The target is a DUF3263 domain-containing protein from Actinomycetes, possibly one domain of a longer chain.

Target sequence: MTPIDSLEAQNSAGVLSERDRNILDFECAWWQQPGGKEEAIRQTFGLSPARYFQLLNELIDRRVALEYDPLLVKRLLRLREERRQARQRRMSTAAPAEESPNA

Its site is largely helical, with aromatic Phe53 near Ala50 and Asn57, acidic Glu38, and a basic stretch bearing Arg83, Arg87 and Arg90. The binder is a 66-residue helical minibinder.

Starting binder: SLSGLSKEQRAYVLYNMIESSIKELAKKGKISEKKKKEFLYVLNQMDDDKSLISSYETVLKEAAAQ

All structures and binding effects here are computed and would need confirming by experiment.

## Step 1: positions 45 and 51

p.Gln45Asn + p.Ser51Asp likely favors complex formation. On binder helix 2, the shorter Asn45 keeps glutamine's contact with target Phe53 and hydrogen bond to Asn57. On helix 3, Asp51 rests against target Trp30, which serine only grazed. Either could supply the gain, and both enter the running best.

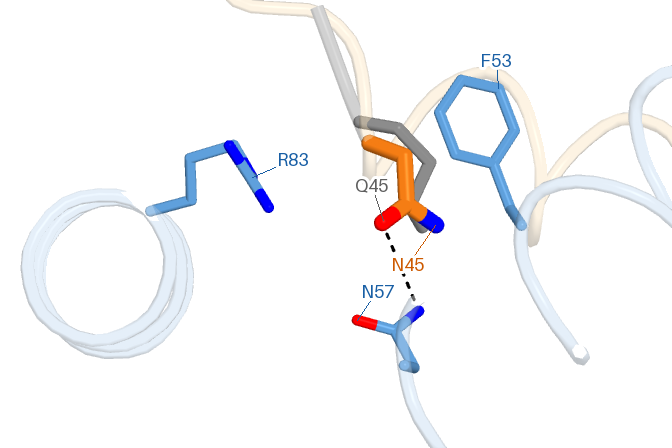
p.Gln45Asn by target Phe53, Asn57 and Arg83, with the old side chain gray, the new orange and target residues blue. Here and below, any dashes link polar atoms that lie close in one sampled model; the discussion ignores those that don't recur across predictions.

## Step 2: positions 12 and 54

Introduced into the binder, p.Tyr12Glu + p.Ser54Leu gives a severely compromised predicted affinity. Tyr12, on helix 1, lay along target Ala86, Arg87 and Arg90. Glutamate instead forms salt bridges with target Arg83 and Arg87 in a different pose, while Leu54 on helix 3 finds no lasting partner. Charge pairing apparently cannot compensate for the rearrangement.

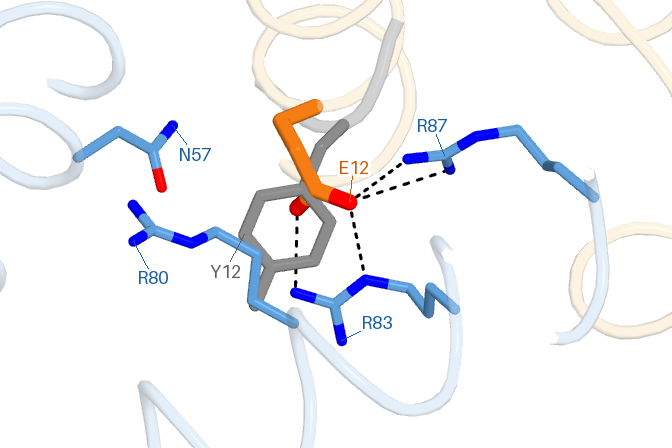
p.Tyr12Glu near target Arg80, Arg83 and Arg87, with the old binder overlaid on the new pose.

## Step 3: positions 46 and 55

When p.Met46Arg + p.Ser55Gln is introduced, the modelled complex is much weaker, with no dependable placement. The binder's loop residue Met46 touched target Glu38 and Phe53, and Ser55 on helix 3 hydrogen-bonded to that glutamate. Arginine may suit the aromatic surface poorly.

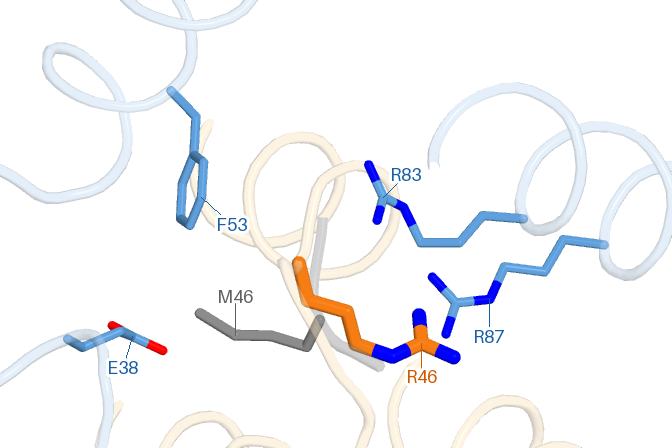
p.Met46Arg by target Glu38, Phe53, Arg83 and Arg87, overlaid on the earlier pose.

## Step 4: positions 38 and 41

Per the model, p.Glu38Gln + p.Tyr41Trp probably impairs recognition badly, leaving the pose uncertain. On helix 2, the binder's Glu38 met target Ala50, while Tyr41 lay against target Phe53 and Gln54 and hydrogen-bonded to Asn57. Tryptophan is bulkier and lacks the hydroxyl, a plausible cause.

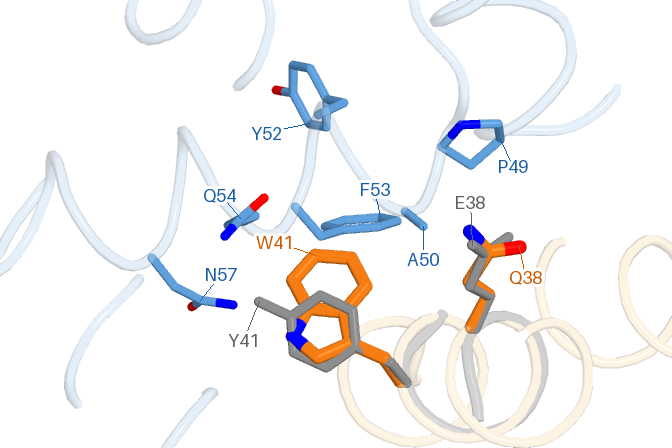
p.Tyr41Trp and p.Glu38Gln near target Ala50, Phe53, Gln54 and Asn57, overlaid on the earlier pose.

## Step 5: positions 44 and 55

p.Asn44Gln + p.Ser55Arg likely disfavors complex formation strongly. Position 44, on helix 2, keeps its backbone hydrogen bond to target Arg83 but loses that to Arg87, and Arg55 gains a salt bridge with target Glu38. Meanwhile binder Val42 leaves that glutamate and Met46 leaves target Phe53, so the longer side chains may disturb central packing.

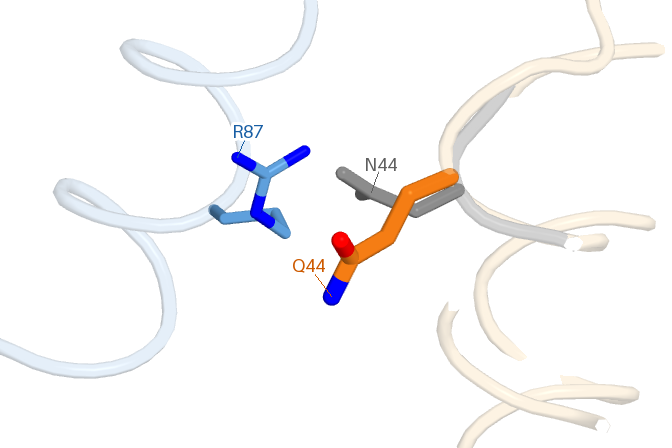
p.Asn44Gln beside target Arg87.

## Step 6: positions 44 and 45

With p.Asn44Asp + p.Asn45Lys, predicted affinity falls sharply and no reliable pose emerges. Lysine replaces the compact amide that met target Phe53 and Asn57, and its length and charge may fit poorly there.

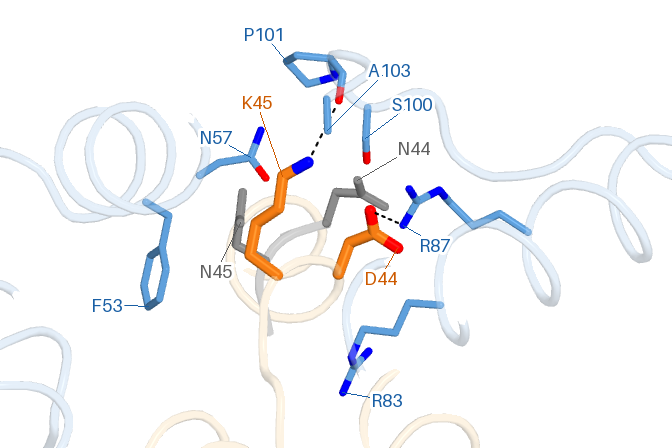
p.Asn45Lys and p.Asn44Asp near target Phe53, Asn57, Arg83 and Arg87.

## Step 7: positions 44 and 45 again

When p.Asn44Asp + p.Asn45Asp is introduced, the computed complex is far weaker, its geometry unresolved. Aspartate preserves asparagine's size but cannot donate a side-chain hydrogen bond, which may matter beside target Asn57. The binder's Asp44, shared with step 6, could equally explain both losses.

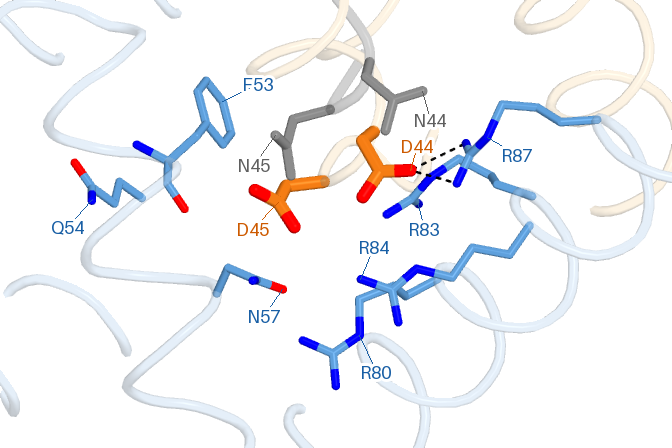
p.Asn45Asp and p.Asn44Asp near target Phe53, Asn57, Arg83 and Arg87.

## Step 8: positions 44 and 50

Per the model, p.Asn44Trp + p.Lys50Tyr probably damages recognition severely, and the binder cannot be placed with confidence. Lys50, on helix 3, had no persistent target contact in the running best. An indole at 44 might crowd the backbone's approach to target Arg83 and Arg87.

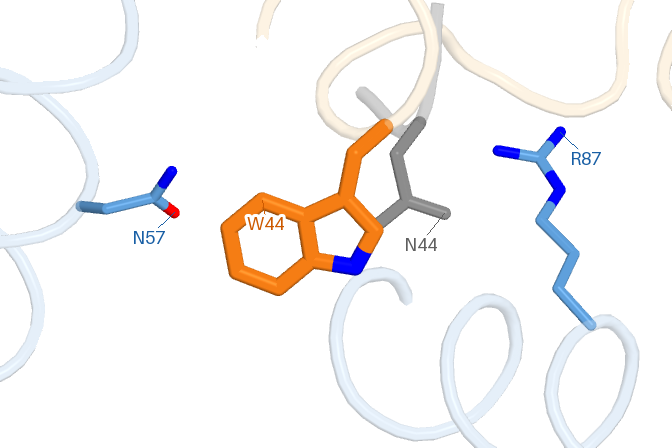
p.Asn44Trp near target Asn57 and Arg87, overlaid on the earlier pose.

## Step 9: positions 15, 51 and 52

p.Tyr15Gln + p.Asp51Leu + p.Leu52Gln likely works heavily against complex formation, giving no trustworthy pose. It removes the helix 1 ring that lay against target Arg87 and the aspartate beside target Trp30. Leu52, on helix 3, had no regular target partner but may support the binder's fold.

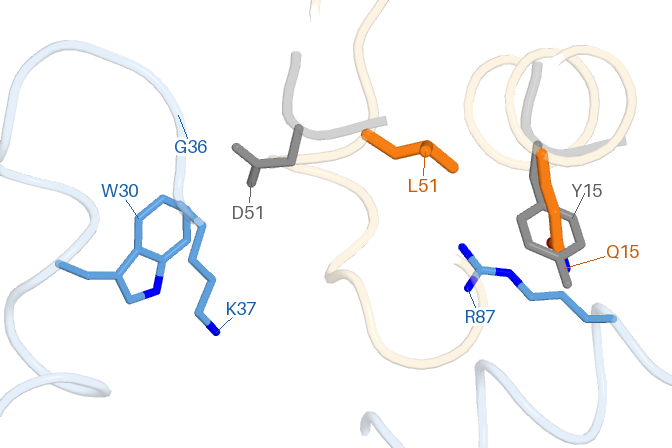
p.Tyr15Gln and p.Asp51Leu near target Trp30, Lys37 and Arg87, overlaid on the earlier pose.

## Step 10: positions 42 and 55

Introducing p.Val42Ile + p.Ser55Asn greatly lowers predicted affinity and leaves the docking unsettled. Val42, on helix 2, nestled among target Glu38, Pro49, Ala50 and Phe53, where an extra carbon may not fit. Asn55 could also upset the hydrogen bond to target Glu38.

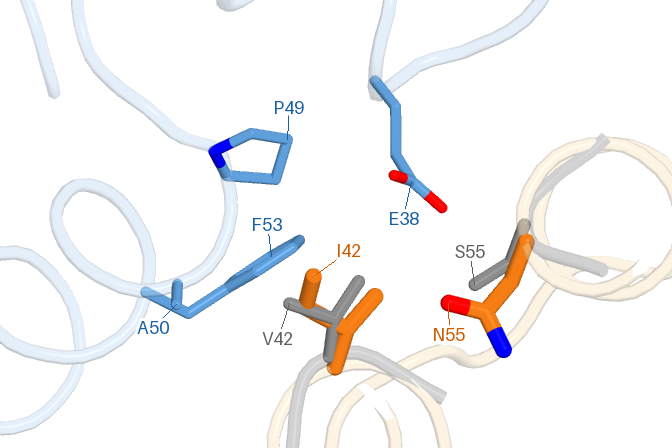
p.Val42Ile and p.Ser55Asn by target Glu38, Pro49, Ala50 and Phe53, overlaid on the earlier pose.

## Step 11: positions 12 and 19

With p.Tyr12Glu + p.Glu19Ala, the complex is expected to be much weaker. Helix 1 loses both the tyrosine's contacts and Glu19's salt bridge to target Arg90. Neither replacement holds onto the target, and the pose shifts, suggesting this helix has lost its footing.

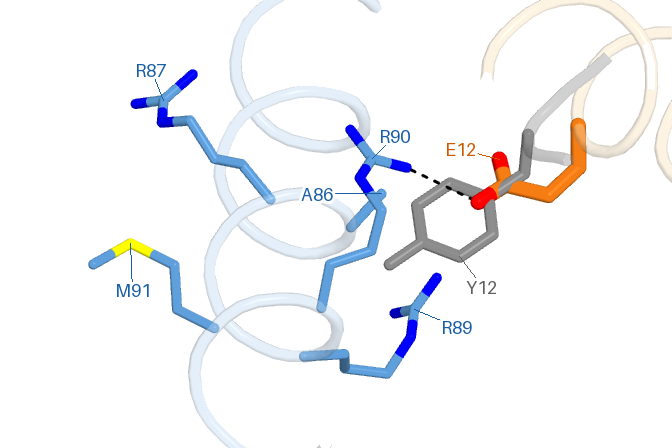
p.Tyr12Glu near target Ala86, Arg87 and Arg90.

## Step 12: positions 12, 54 and 55

Per the model, p.Tyr12Glu + p.Ser54Leu + p.Ser55His probably enhances recognition. His55 keeps serine's hydrogen bond to target Glu38 and adds packing against it. Glu12 touches target Arg90, and Leu54 skims target Gly35 and Gly36, although binder Tyr15 and Met46 lose contact with target Arg87 and Phe53, respectively.

Only His55 distinguishes this variant from step 2, so it accounts for the reversal, perhaps by steadying the pose. All three mutations join the running best.

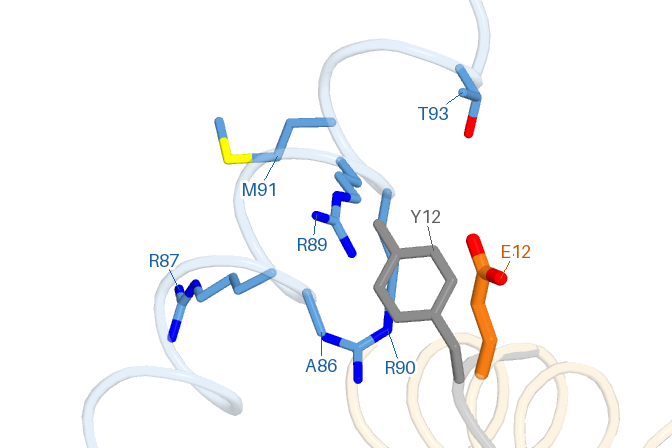
p.Tyr12Glu beside target Ala86, Arg87 and Arg90.

## Step 13: positions 41 and 54

p.Tyr41Asn + p.Leu54Val likely disfavors complex formation by a wide margin. Asn41 only brushes target Ala50 and Phe53, losing tyrosine's packing and its hydrogen bonds to Asn57 and the Phe53 backbone. Valine gives up just a marginal contact, so the missing ring is the likelier cause.

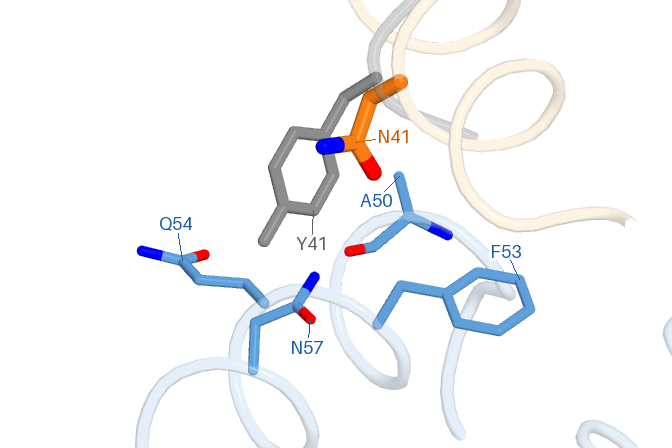
p.Tyr41Asn facing target Ala50, Phe53, Gln54 and Asn57.

## Step 14: positions 38, 44 and 45

Introduced together, p.Glu38Arg + p.Asn44Ala + p.Asn45Leu gives a far poorer predicted affinity and no convincing pose. The charge beside target Ala50 is reversed, and helix 2 loses the amides that met target Arg87 and Asn57. Leucine might suit target Phe53, but its side chain cannot hydrogen-bond.

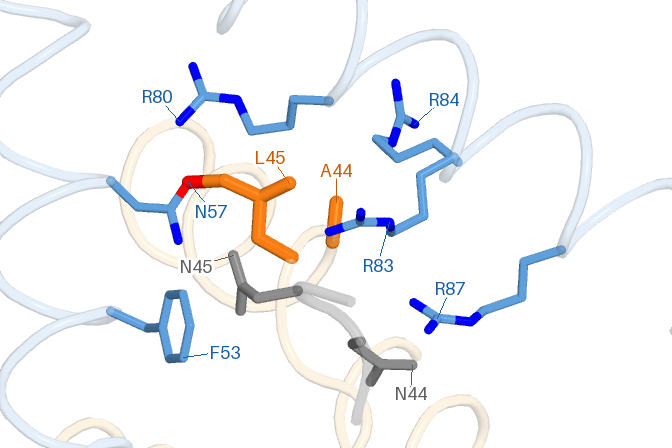
p.Asn45Leu and p.Asn44Ala near target Phe53, Asn57, Arg83 and Arg87.

## Step 15: positions 46 and 51

When p.Met46Leu + p.Asp51Asn is introduced, the modelled complex is tighter. Methionine was touching target Glu38, whereas leucine meets Phe53, a natural partner for a branched hydrocarbon. Asn51 leaves target Trp30 but keeps aspartate's hydrogen bond to the Lys37 backbone. Their contributions cannot be separated, and both enter the running best.

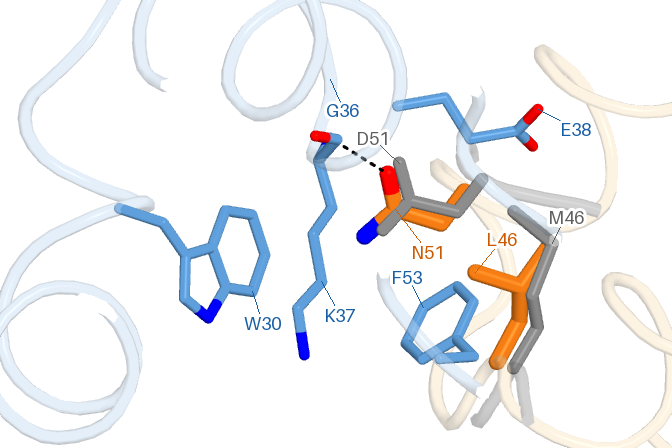
p.Asp51Asn and p.Met46Leu by target Trp30, Lys37, Glu38 and Phe53.

## Step 16: positions 44, 45 and 46

Per the model, p.Asn44Tyr + p.Asn45Gln + p.Leu46Val probably impairs recognition. Tyr44 keeps the backbone bond to target Arg83 and leans on Arg87, while Gln45 preserves asparagine's contacts. Valine, however, no longer reaches target Phe53, which may outweigh a new hydrogen bond from binder Tyr15 to target Arg90.

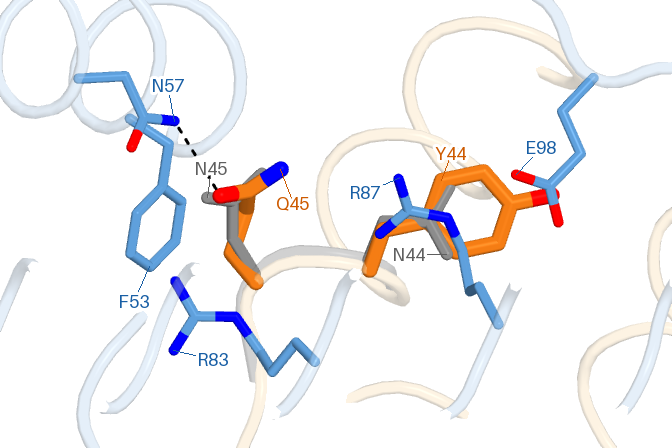
p.Asn45Gln and p.Asn44Tyr by target Phe53, Asn57, Arg83 and Arg87.

## Step 17: positions 23 and 55

p.Lys23Trp + p.His55Phe likely disfavors complex formation greatly, and the placement becomes unreliable. Lys23, on helix 1, only grazed target Asn102. Phenylalanine keeps a ring at 55 but cannot hydrogen-bond to target Glu38, a plausible cost, though the tryptophan may contribute.

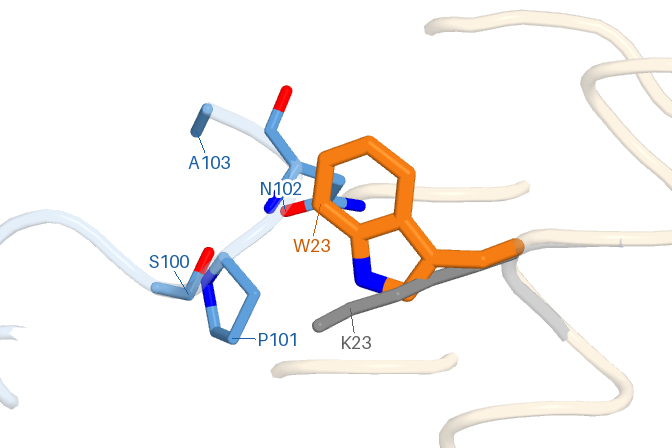
p.Lys23Trp near target Pro101 and Asn102, overlaid on the earlier pose.

## What the target wants

The overall best comes from step 15 and carries p.Tyr12Glu + p.Gln45Asn + p.Met46Leu + p.Ser51Asn + p.Ser54Leu + p.Ser55His. It is predicted to bind far better than the starting design, with a confidently modelled interface.

Final binder: SLSGLSKEQRAEVLYNMIESSIKELAKKGKISEKKKKEFLYVLNNLDDDKNLILHYETVLKEAAAQ

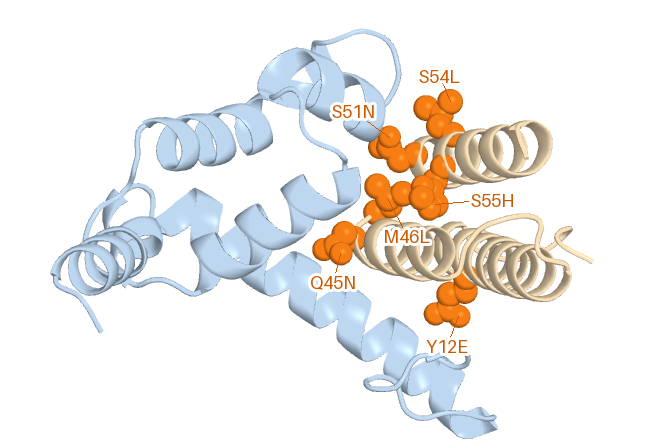
The final complex, with the target pale blue, the binder pale orange and side chains that differ from the start as orange spheres.

The predictions favor a snug cluster around target Phe53: binder Tyr41 for its ring and hydrogen bonds, small hydrophobic Val42, and Leu46 long enough to reach. An amide at binder position 45 joins Tyr41 in bonding to target Asn57.

Around this core, they favor His55 against target Glu38, the best-isolated gain, and polar Asn51 at the target Lys37 backbone. Binder Asp47 and the Asn44 backbone hold target Arg83, while binder Tyr15 meets target Arg90 and binder Glu38 meets target Ala50.

Since mutations always came in groups, the cautions are inferences. The predictions discourage resizing binder residues 41 or 42, replacing Asn44, placing charge at 45 or 46, and pursuing salt bridges at the expense of the pose or central packing.